# Substitutions in a minibinder against a Hahella CBS domain

The target is a CBS domain from Hahella, annotated as FOG: CBS domain.

Target sequence: MNADIKISDFMDTHPAFVAADASIIEAVDILLKKGISGAPVVNEHKHVIGFISEKDCIKKLLLSSYHCDAPATVGEVMHKATVTVDPEASIVDLANYMDDHRPKVYPVVDDGKLVGVISRTHVLMALKQKQLQCSQHS

Starting binder sequence: GSLTSAEKPVAVHNTLARLLRANMRQAREEAAKDPDYDPGDEEQRRRRAEILGRFAYAAVARRLRKRGDAESLRYLEENFERLMREIMQ

Predicted starting complex, target first:
């Protein structure tokens, strides 16, 4: 088993992220623009302090549509804990960790500081490329 | 200052444990929300812990390489399985 495909080989090195004091509307704009299902929440030093997903935003926006209140902040909605990964970790290990009920996007960190994101789509690209290389040698 | 050779094993253990336990806590919270999760499936729990351990290993190893601390890195590489057992008990 050659698990030498590293997260850094396929991660987005210009990650989408949001601040905790941003509105969830601003977070939704970022998610839609990047075409991703969630984004890390960072502090002013770009350290990961949480994670916000499409699901969290949908739930909160649906509730606020009944009350017509000002949009919630990211900090009010975000998960304060999330699994993070290292750039040199195995992408195959991440693929085996991923599951229908687990996050589809993972922050990639260097000592807590955000350096990228890796999504289910990135993992799929890596696995497809690996398969095509095996087919070319058969 | 810099760590002595006697201090390095403890520092490696503590850093690995901190990162692993943080990820294990998050993973446990995720599992509590999963209707398909079987808490009695010990093999599934073991496989998940092994993956999370390798995530922590990668982070610790890279930090040690960046510092040029080859002694701590060799200790980590040679003792990882034992450290995992100690942390997971």
């Amino acid at each position: 088993m050659n698990a030498d495909i590293k997260i850094s080989d396929f991660m987005d090195t210009h990650p989408a992220f949001v601040a905790a004091d941003a509105s969830i509307i601003e977070a939704v704009d970022i998610l839609l623009k990047k075409g991703i299902s969630g984004a890390p929440v960072v502090n002013e030093h770009k350290h990961v302090i949480g994670f916000i997903s499409e699901k969290d935003c949908i739930k909160k926006l649906l509730l606020s549509s009944y009350h017509c209140d000002a949009p919630a902040t990211v900090g009010e909605v975000m998960h304060k804990a999330t699994v993070t990964v290292d750039p040199e970790a195995s992408i195959v290990d991440l693929a085996n960790y991923m599951d229908d009920h687990r996050p589809k996007v993972y922050p990639v960190v260097d000592d807590g500081k955000l350096v990228g994101v890796i999504s289910r789509t990135h993992v799929l690209m890596a696995l497809k490329q690996k398969q095509l290389q095996c087919s070319q040698h058969s | 200052g810099s760590l002595t050779s006697a201090e390095k094993p403890v520092a490696v253990h503590n850093t690995l444990a901190r990162l692993l336990r943080a990820n294990m806590r998050q993973a446990r919270e995720e599992a509590a929300k999963d209707p398909d999760y079987d808490p009695g499936d010990e093999e599934q729990r073991r496989r998940r812990a092994e993956i999370l351990g390798r995530f922590a290993y990668a982070a610790v190893a890279r930090r040690l390489r960046k510092r040029g601390d080859a002694e701590s890195l060799r200790y980590l590489e040679e003792n990882f399985e034992r450290l995992m057992r100690e942390i997971m008990q």

All structures and binding effects described here are computed predictions, not measurements.

## N23F/P35Y/A58D

In the starting binder, our first baseline, Asn23 grazes the target's Val83 and Thr84, Pro35 rests on its His101, and Ala58 sits against its Asp86 and Ala89. When N23F/P35Y/A58D is applied, contact with the target should weaken sharply. The variant has no reliable bound arrangement. A new carboxylate beside target Asp86 could be repelled, but any of the three substitutions may contribute.

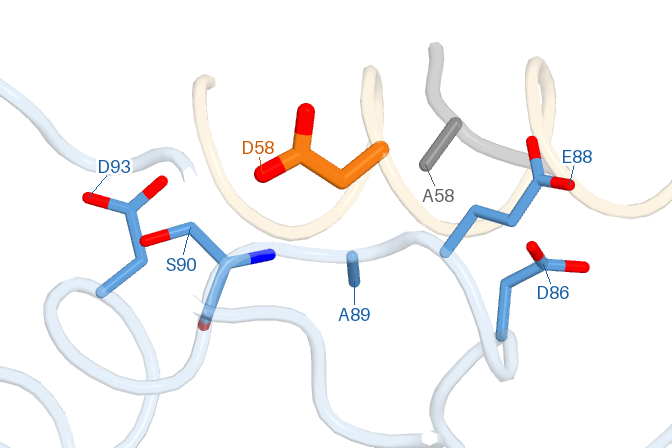
A58D overlaid on the baseline pose, with the old side chain in gray, the new one in orange, and target residues including Asp86 and Ala89 in blue. Each close-up shows one of several predicted models, with close polar atoms joined by dashes; the discussion ignores those that don't recur across predictions.

## I51N

Ile51, on the binder's second helix, lies against target Asp93, Asn96 and Tyr97. For this binder, I51N is predicted to hinder binding severely. No convincing complex emerges, suggesting that a polar amide cannot replace the hydrophobic side chain covering this target helix.

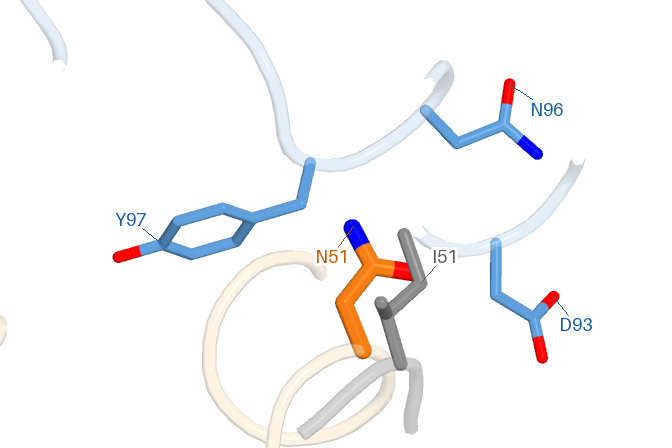
I51N with target Asp93, Asn96 and Tyr97.

## R65L

Farther along the second helix, binder Arg65 forms a salt bridge with target Glu88. The computed effect of R65L is unfavorable for binding. Leucine makes no lasting contact, and a greasy side chain may be a poor neighbor for this acidic loop.

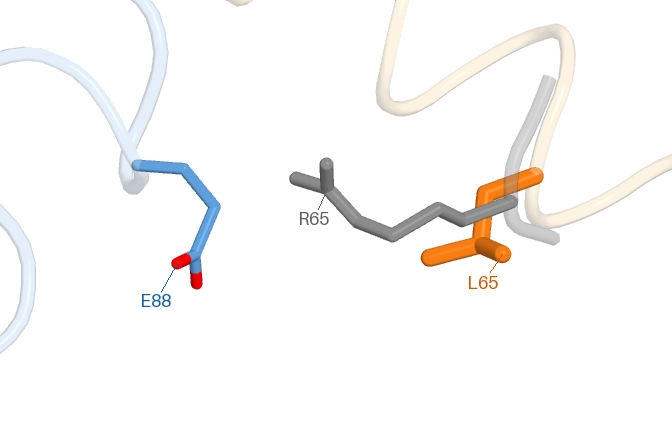
R65L with target Glu88.

## N23I

Asn23, on the binder's first helix, only brushes target Val83 and Thr84. The N23I variant's predicted engagement with the target fades. Isoleucine finds no steady partner, binder Gln26 loses touch with target Ala81 and Thr82, and binder Asp34 drops its hydrogen bond to target His101. The branched side chain may disturb how the helix sits.

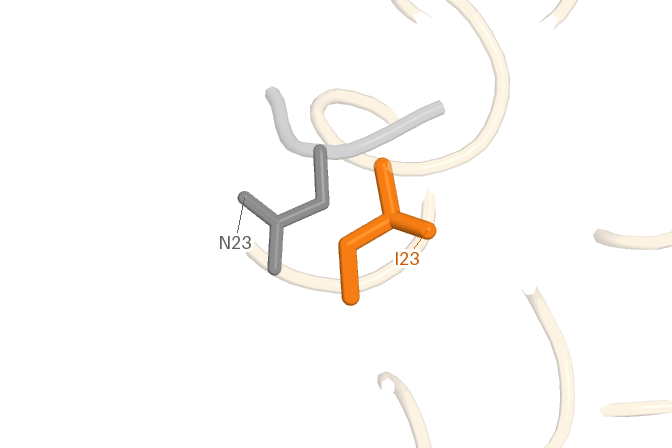
N23I, with the baseline binder overlaid on the variant's pose.

## R62W

Arg62, on the binder's second helix, lies along target Asp86, Pro87, Glu88 and Asp110, forming salt bridges with both aspartates. In this binder, R62W greatly reduces predicted binding. The variant cannot be placed with confidence, perhaps because the bulky indole does not fit against this acidic loop.

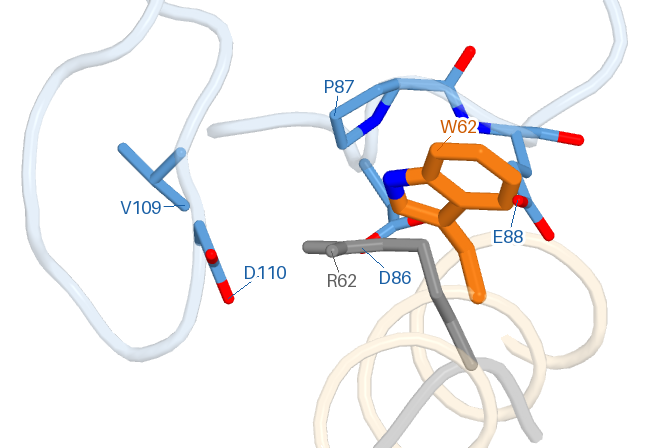
R62W overlaid on the baseline pose, with target Asp86, Pro87, Glu88 and Asp110.

## P35N/F55M/A59I

Binder Pro35 touches target His101, and binder Ala59 touches target Asp86. The binder's Phe55 spreads across target Val85, Ala89, Asp93, Leu94 and Tyr97. With P35N/F55M/A59I applied, contact is expected to weaken greatly. No dependable pose remains. Losing the aromatic ring from a largely hydrophobic patch is a plausible cause, though it is not tested alone.

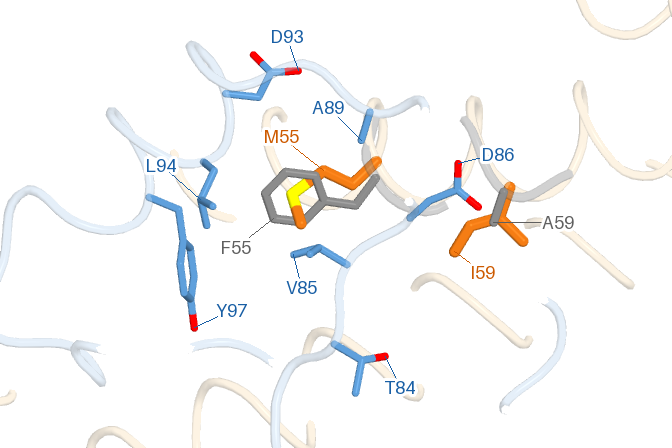
F55M and A59I with target residues including Val85, Asp86, Leu94 and Tyr97.

## R62H

The baseline is still the starting binder, whose Arg62 pairs with target Asp86 and Asp110. For this binder, R62H is predicted to help binding, and it is carried forward.

Histidine gives up those salt bridges but hydrogen-bonds to target Asp86 and stays against Pro87 and Glu88. Binder Lys66 gains a salt bridge to target Asp111, while binder Asp34 loses its hydrogen bond to target His101. A compact polar ring seems to suit the loop, although the benefit may come partly from its neighbors adjusting.

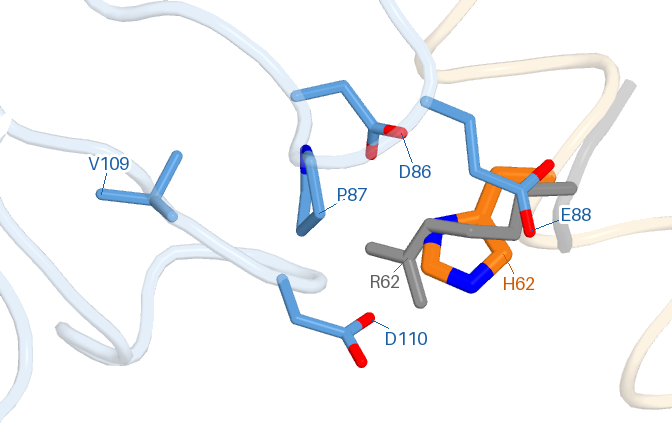
R62H with target Asp86, Pro87, Glu88 and Asp110.

## P35V/I51S/H62R

These substitutions replace the binder's loop residue Pro35, its Ile51 on target Asp93, Asn96 and Tyr97, and its His62 on the target's Asp86 loop. The computed effect is strongly unfavorable for binding, and no trustworthy pose is found. Serine at 51 is the natural suspect, since another polar residue there, asparagine, is very damaging alone.

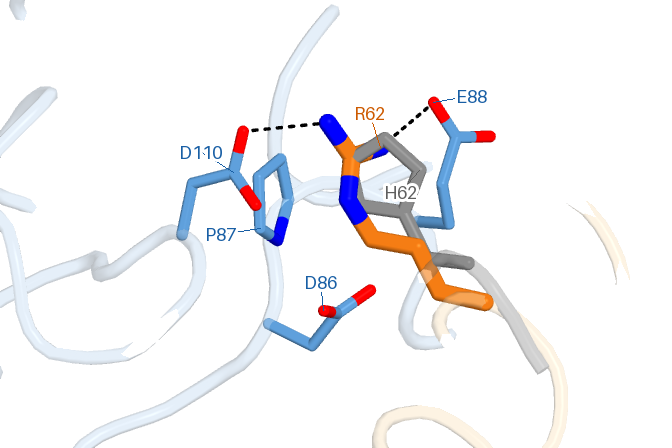
H62R with target Asp86, Pro87, Glu88 and Asp110.

## R63T

In the baseline, Arg63 on the binder's second helix forms a salt bridge with target Asp111. The R63T variant's modelled engagement fades dramatically. Threonine makes no steady contact, the binder shifts, and its Lys66 also loses target Asp111. The long, positive arginine probably helps hold this end of the helix in place.

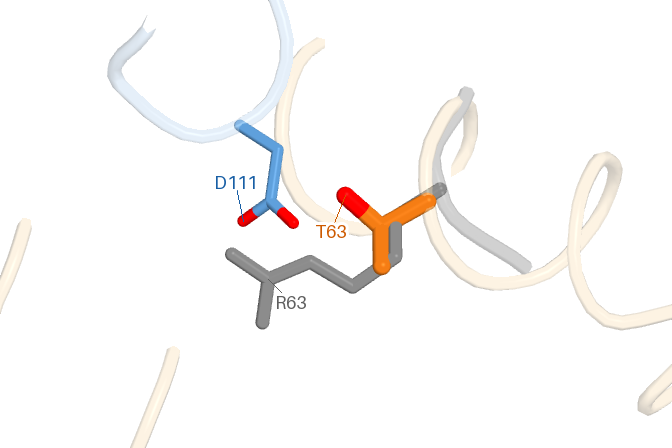
R63T with target Asp111.

## K66R

Binder Lys66 pairs with both Asp110 and Asp111 of the target. In this binder, K66R reduces predicted binding. Arginine keeps only the bridge to target Asp110. The charge is unchanged, so lysine's small charged tip may simply fit better between the carboxylates.

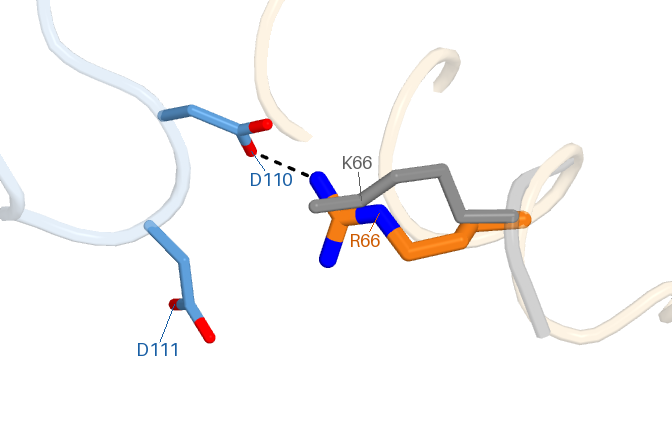
K66R with target Asp110 and Asp111.

## L20F/A27F/R48P

On the binder's first helix, Leu20 has no steady target contact and Ala27 just reaches target Val83 and Tyr97. On its second, Arg48 sits near the like-charged target Arg102. When L20F/A27F/R48P is applied, contact is predicted to strengthen, and all three join R62H in the baseline.

Binder Phe27 now lies against target Tyr97 and Arg102. Binder Pro48 also meets that tyrosine, while Phe55 lets go of it and Phe20 stays out of contact. Added aromatic packing and relief of charge repulsion are both reasonable explanations, but this variant cannot separate them.

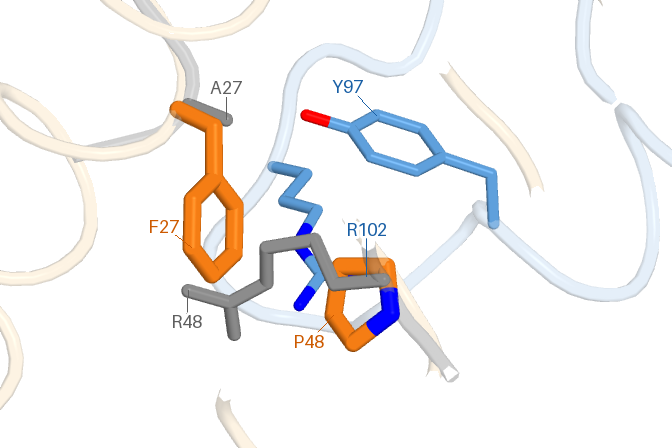
R48P and A27F with target Tyr97 and Arg102.

## H62N

Binder His62 now hydrogen-bonds to target Asp86 and Glu88 and rests against both, along with Pro87. For this binder, H62N is expected to hinder binding. Asparagine holds only target Asp86, and binder Arg65 loses its salt bridge to target Glu88. Binder Gln26 gains contacts with target Val83 and Pro103, but these apparently cannot offset the poorer coverage of the loop.

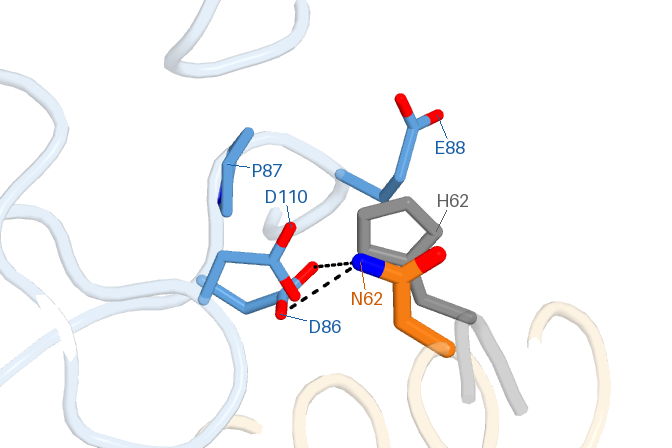
H62N with target Asp86, Pro87, Glu88 and Asp110.

## F55V/A59H/H62Y

Binder Phe55 sits on target Val85, Asp93 and Leu94, while binder Ala59 and His62 both meet target Asp86. The computed effect of F55V/A59H/H62Y is highly unfavorable for binding, with no well-defined complex. Shrinking the hydrophobic side chain while enlarging two residues facing the loop may spoil the whole helix's fit.

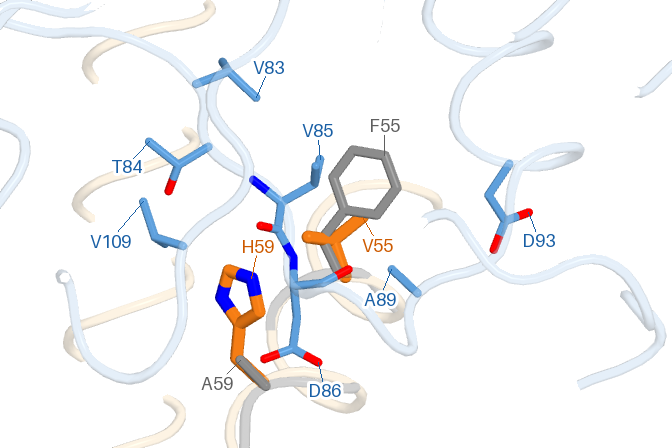
F55V and A59H overlaid on the baseline pose, with target residues including Val83, Val85, Asp86 and Asp93.

## A59Y

Here binder Ala59, whose methyl group touches target Asp86, changes alone. The A59Y variant's predicted engagement falls steeply. Tyrosine keeps that contact and adds a hydrogen bond to target Asp111, but binder Asn23 loses its hold on target Val83 and the Thr84 backbone. The large ring may prop the binder away from the target, gaining a local bond at the first helix's expense.

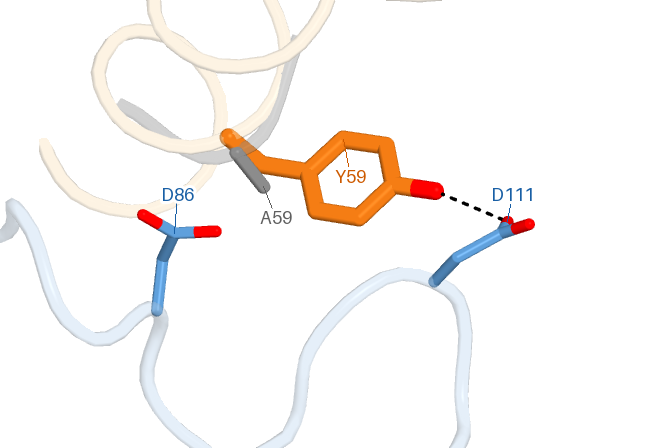
A59Y with target Asp86 and Asp111.

## Q26A

Gln26, on the binder's first helix, lies along target Ala81, Thr82 and Val83 and hydrogen-bonds to the Ala81 backbone. In this binder, Q26A boosts predicted binding and enters the baseline. Alanine touches the same residues without the hydrogen bond. A methyl group may be all this spot needs, and alanine favors a helix while having no flexible side chain to immobilize.

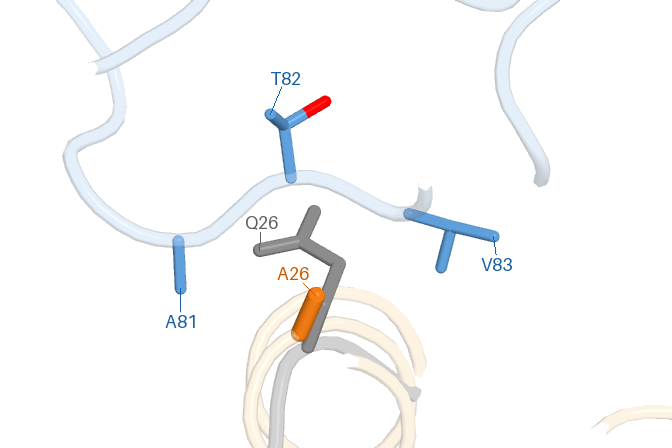
Q26A with target Ala81, Thr82 and Val83.

## L52Q

Leu52, on the binder's second helix, leans on target Tyr97. When L52Q is applied, predicted binding stays about the same, and the baseline keeps leucine. Glutamine reaches the same tyrosine, which suggests that this contact depends less on hydrophobicity than that of neighboring binder Ile51.

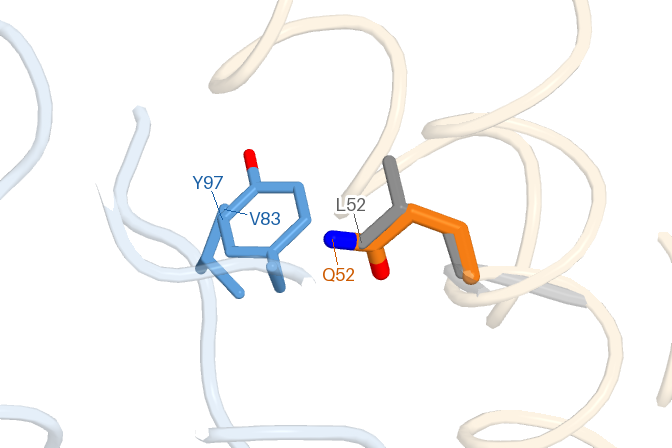
L52Q with target Val83 and Tyr97.

## H62R

Binder His62 hydrogen-bonds to target Asp86 and touches Pro87 and Glu88. For this binder, H62R is predicted to be roughly binding-neutral, so histidine stays. Arginine restores the salt bridges to target Asp86 and Asp110, and binder Phe55 picks up target Ala89. Histidine's earlier advantage therefore seems to depend on the surrounding sequence.

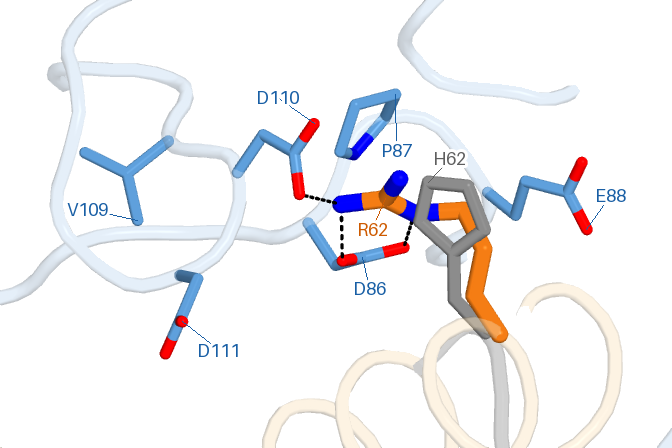
H62R with target residues including Asp86, Glu88 and Asp110.

## R65H

Binder Arg65 still pairs with target Glu88. The computed effect of R65H is about neutral for binding, and arginine is retained. Histidine loses the salt bridge just as leucine does, so that loss alone cannot explain the cost of R65L. Polarity or the changed baseline may matter, but the contacts do not settle it.

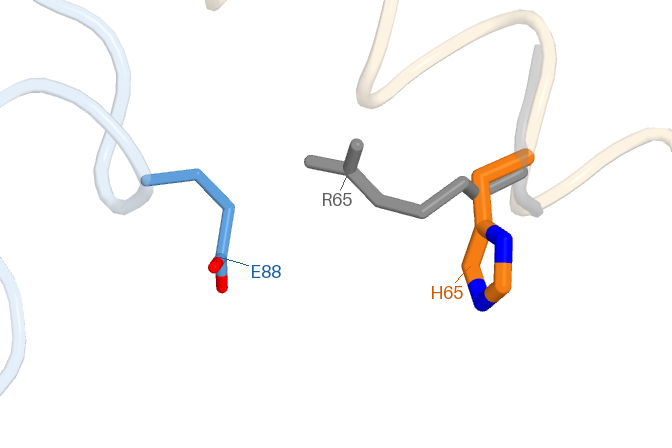
R65H with target Glu88.

## N23Q/F27H/H62R

Binder Asn23 meets target Val83 and the Thr84 backbone, binder Phe27 covers target Tyr97 and Arg102, and binder His62 sits on the target's Asp86 loop. The N23Q/F27H/H62R variant's engagement is predicted to fade, leaving the baseline unchanged.

Binder Gln23 preserves asparagine's contacts, Arg62 regains its salt bridges, and Leu52 and Ala58 add some packing. Binder His27 hydrogen-bonds to target Tyr97 but no longer reaches Arg102. Since H62R alone is about neutral, the smaller, more polar ring at 27 is a likely cause, though N23Q may contribute.

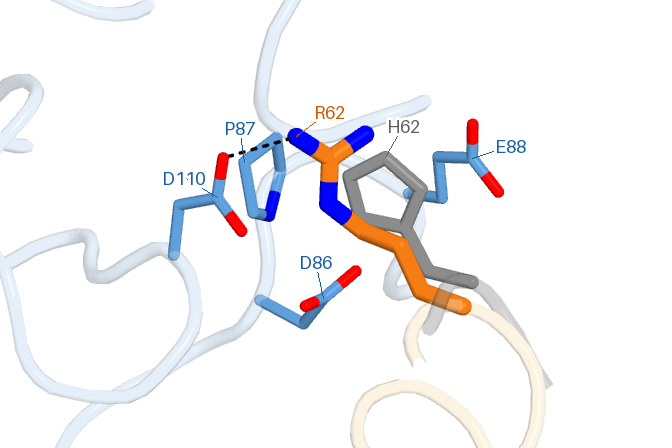
H62R with target Asp86, Pro87, Glu88 and Asp110.

## L20F/Q26A/A27F/R48P/R62H

The best design overall carries these five substitutions. Its predicted binding ranks far above that of the starting binder, and its interface is modelled with confidence.

Final binder sequence: GSLTSAEKPVAVHNTLARLFRANMRAFREEAAKDPDYDPGDEEQRRRPAEILGRFAYAAVAHRLRKRGDAESLRYLEENFERLMREIMQ

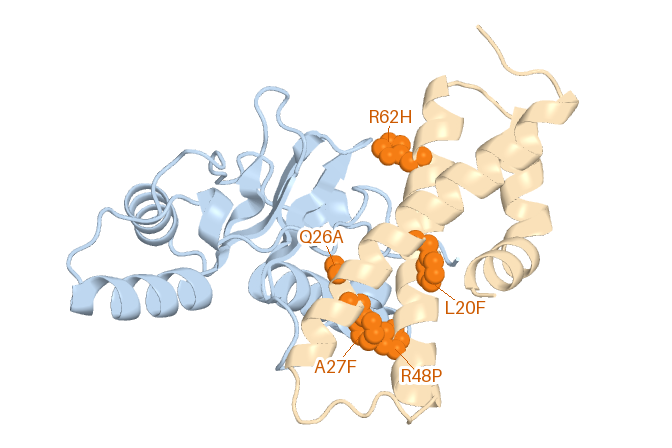
The final complex, with the target in pale blue, the binder in pale orange, and side chains that differ from the start as orange spheres.

## What this target wants from a binder

The predictions favor a hydrophobic center, with binder Ile51 on the target helix bearing Asp93, Asn96 and Tyr97, and binder Phe55 over target Val83, Val85 and Leu94. Around target Tyr97 and Arg102, they favor phenylalanine at binder position 27 together with uncharged proline at 48. Of these positions, only 51 is tested alone.

Along target residues 81 to 86, modest side chains fare best: binder Asn23 for a backbone hydrogen bond, and alanine at 26 and 59. The target's acidic patch of Asp86, Glu88, Asp110 and Asp111 is best matched by histidine or arginine at binder position 62, arginine at 63 and lysine at 66. The binder has more freedom at 52, which accepts glutamine, and at 65, which accepts histidine.

The predictions most strongly disfavor a small polar residue at binder position 51, tyrosine at 59, tryptophan at 62 and threonine in place of Arg63. Isoleucine at 23, asparagine at 62, leucine at 65 and arginine at 66 carry smaller but clear predicted costs.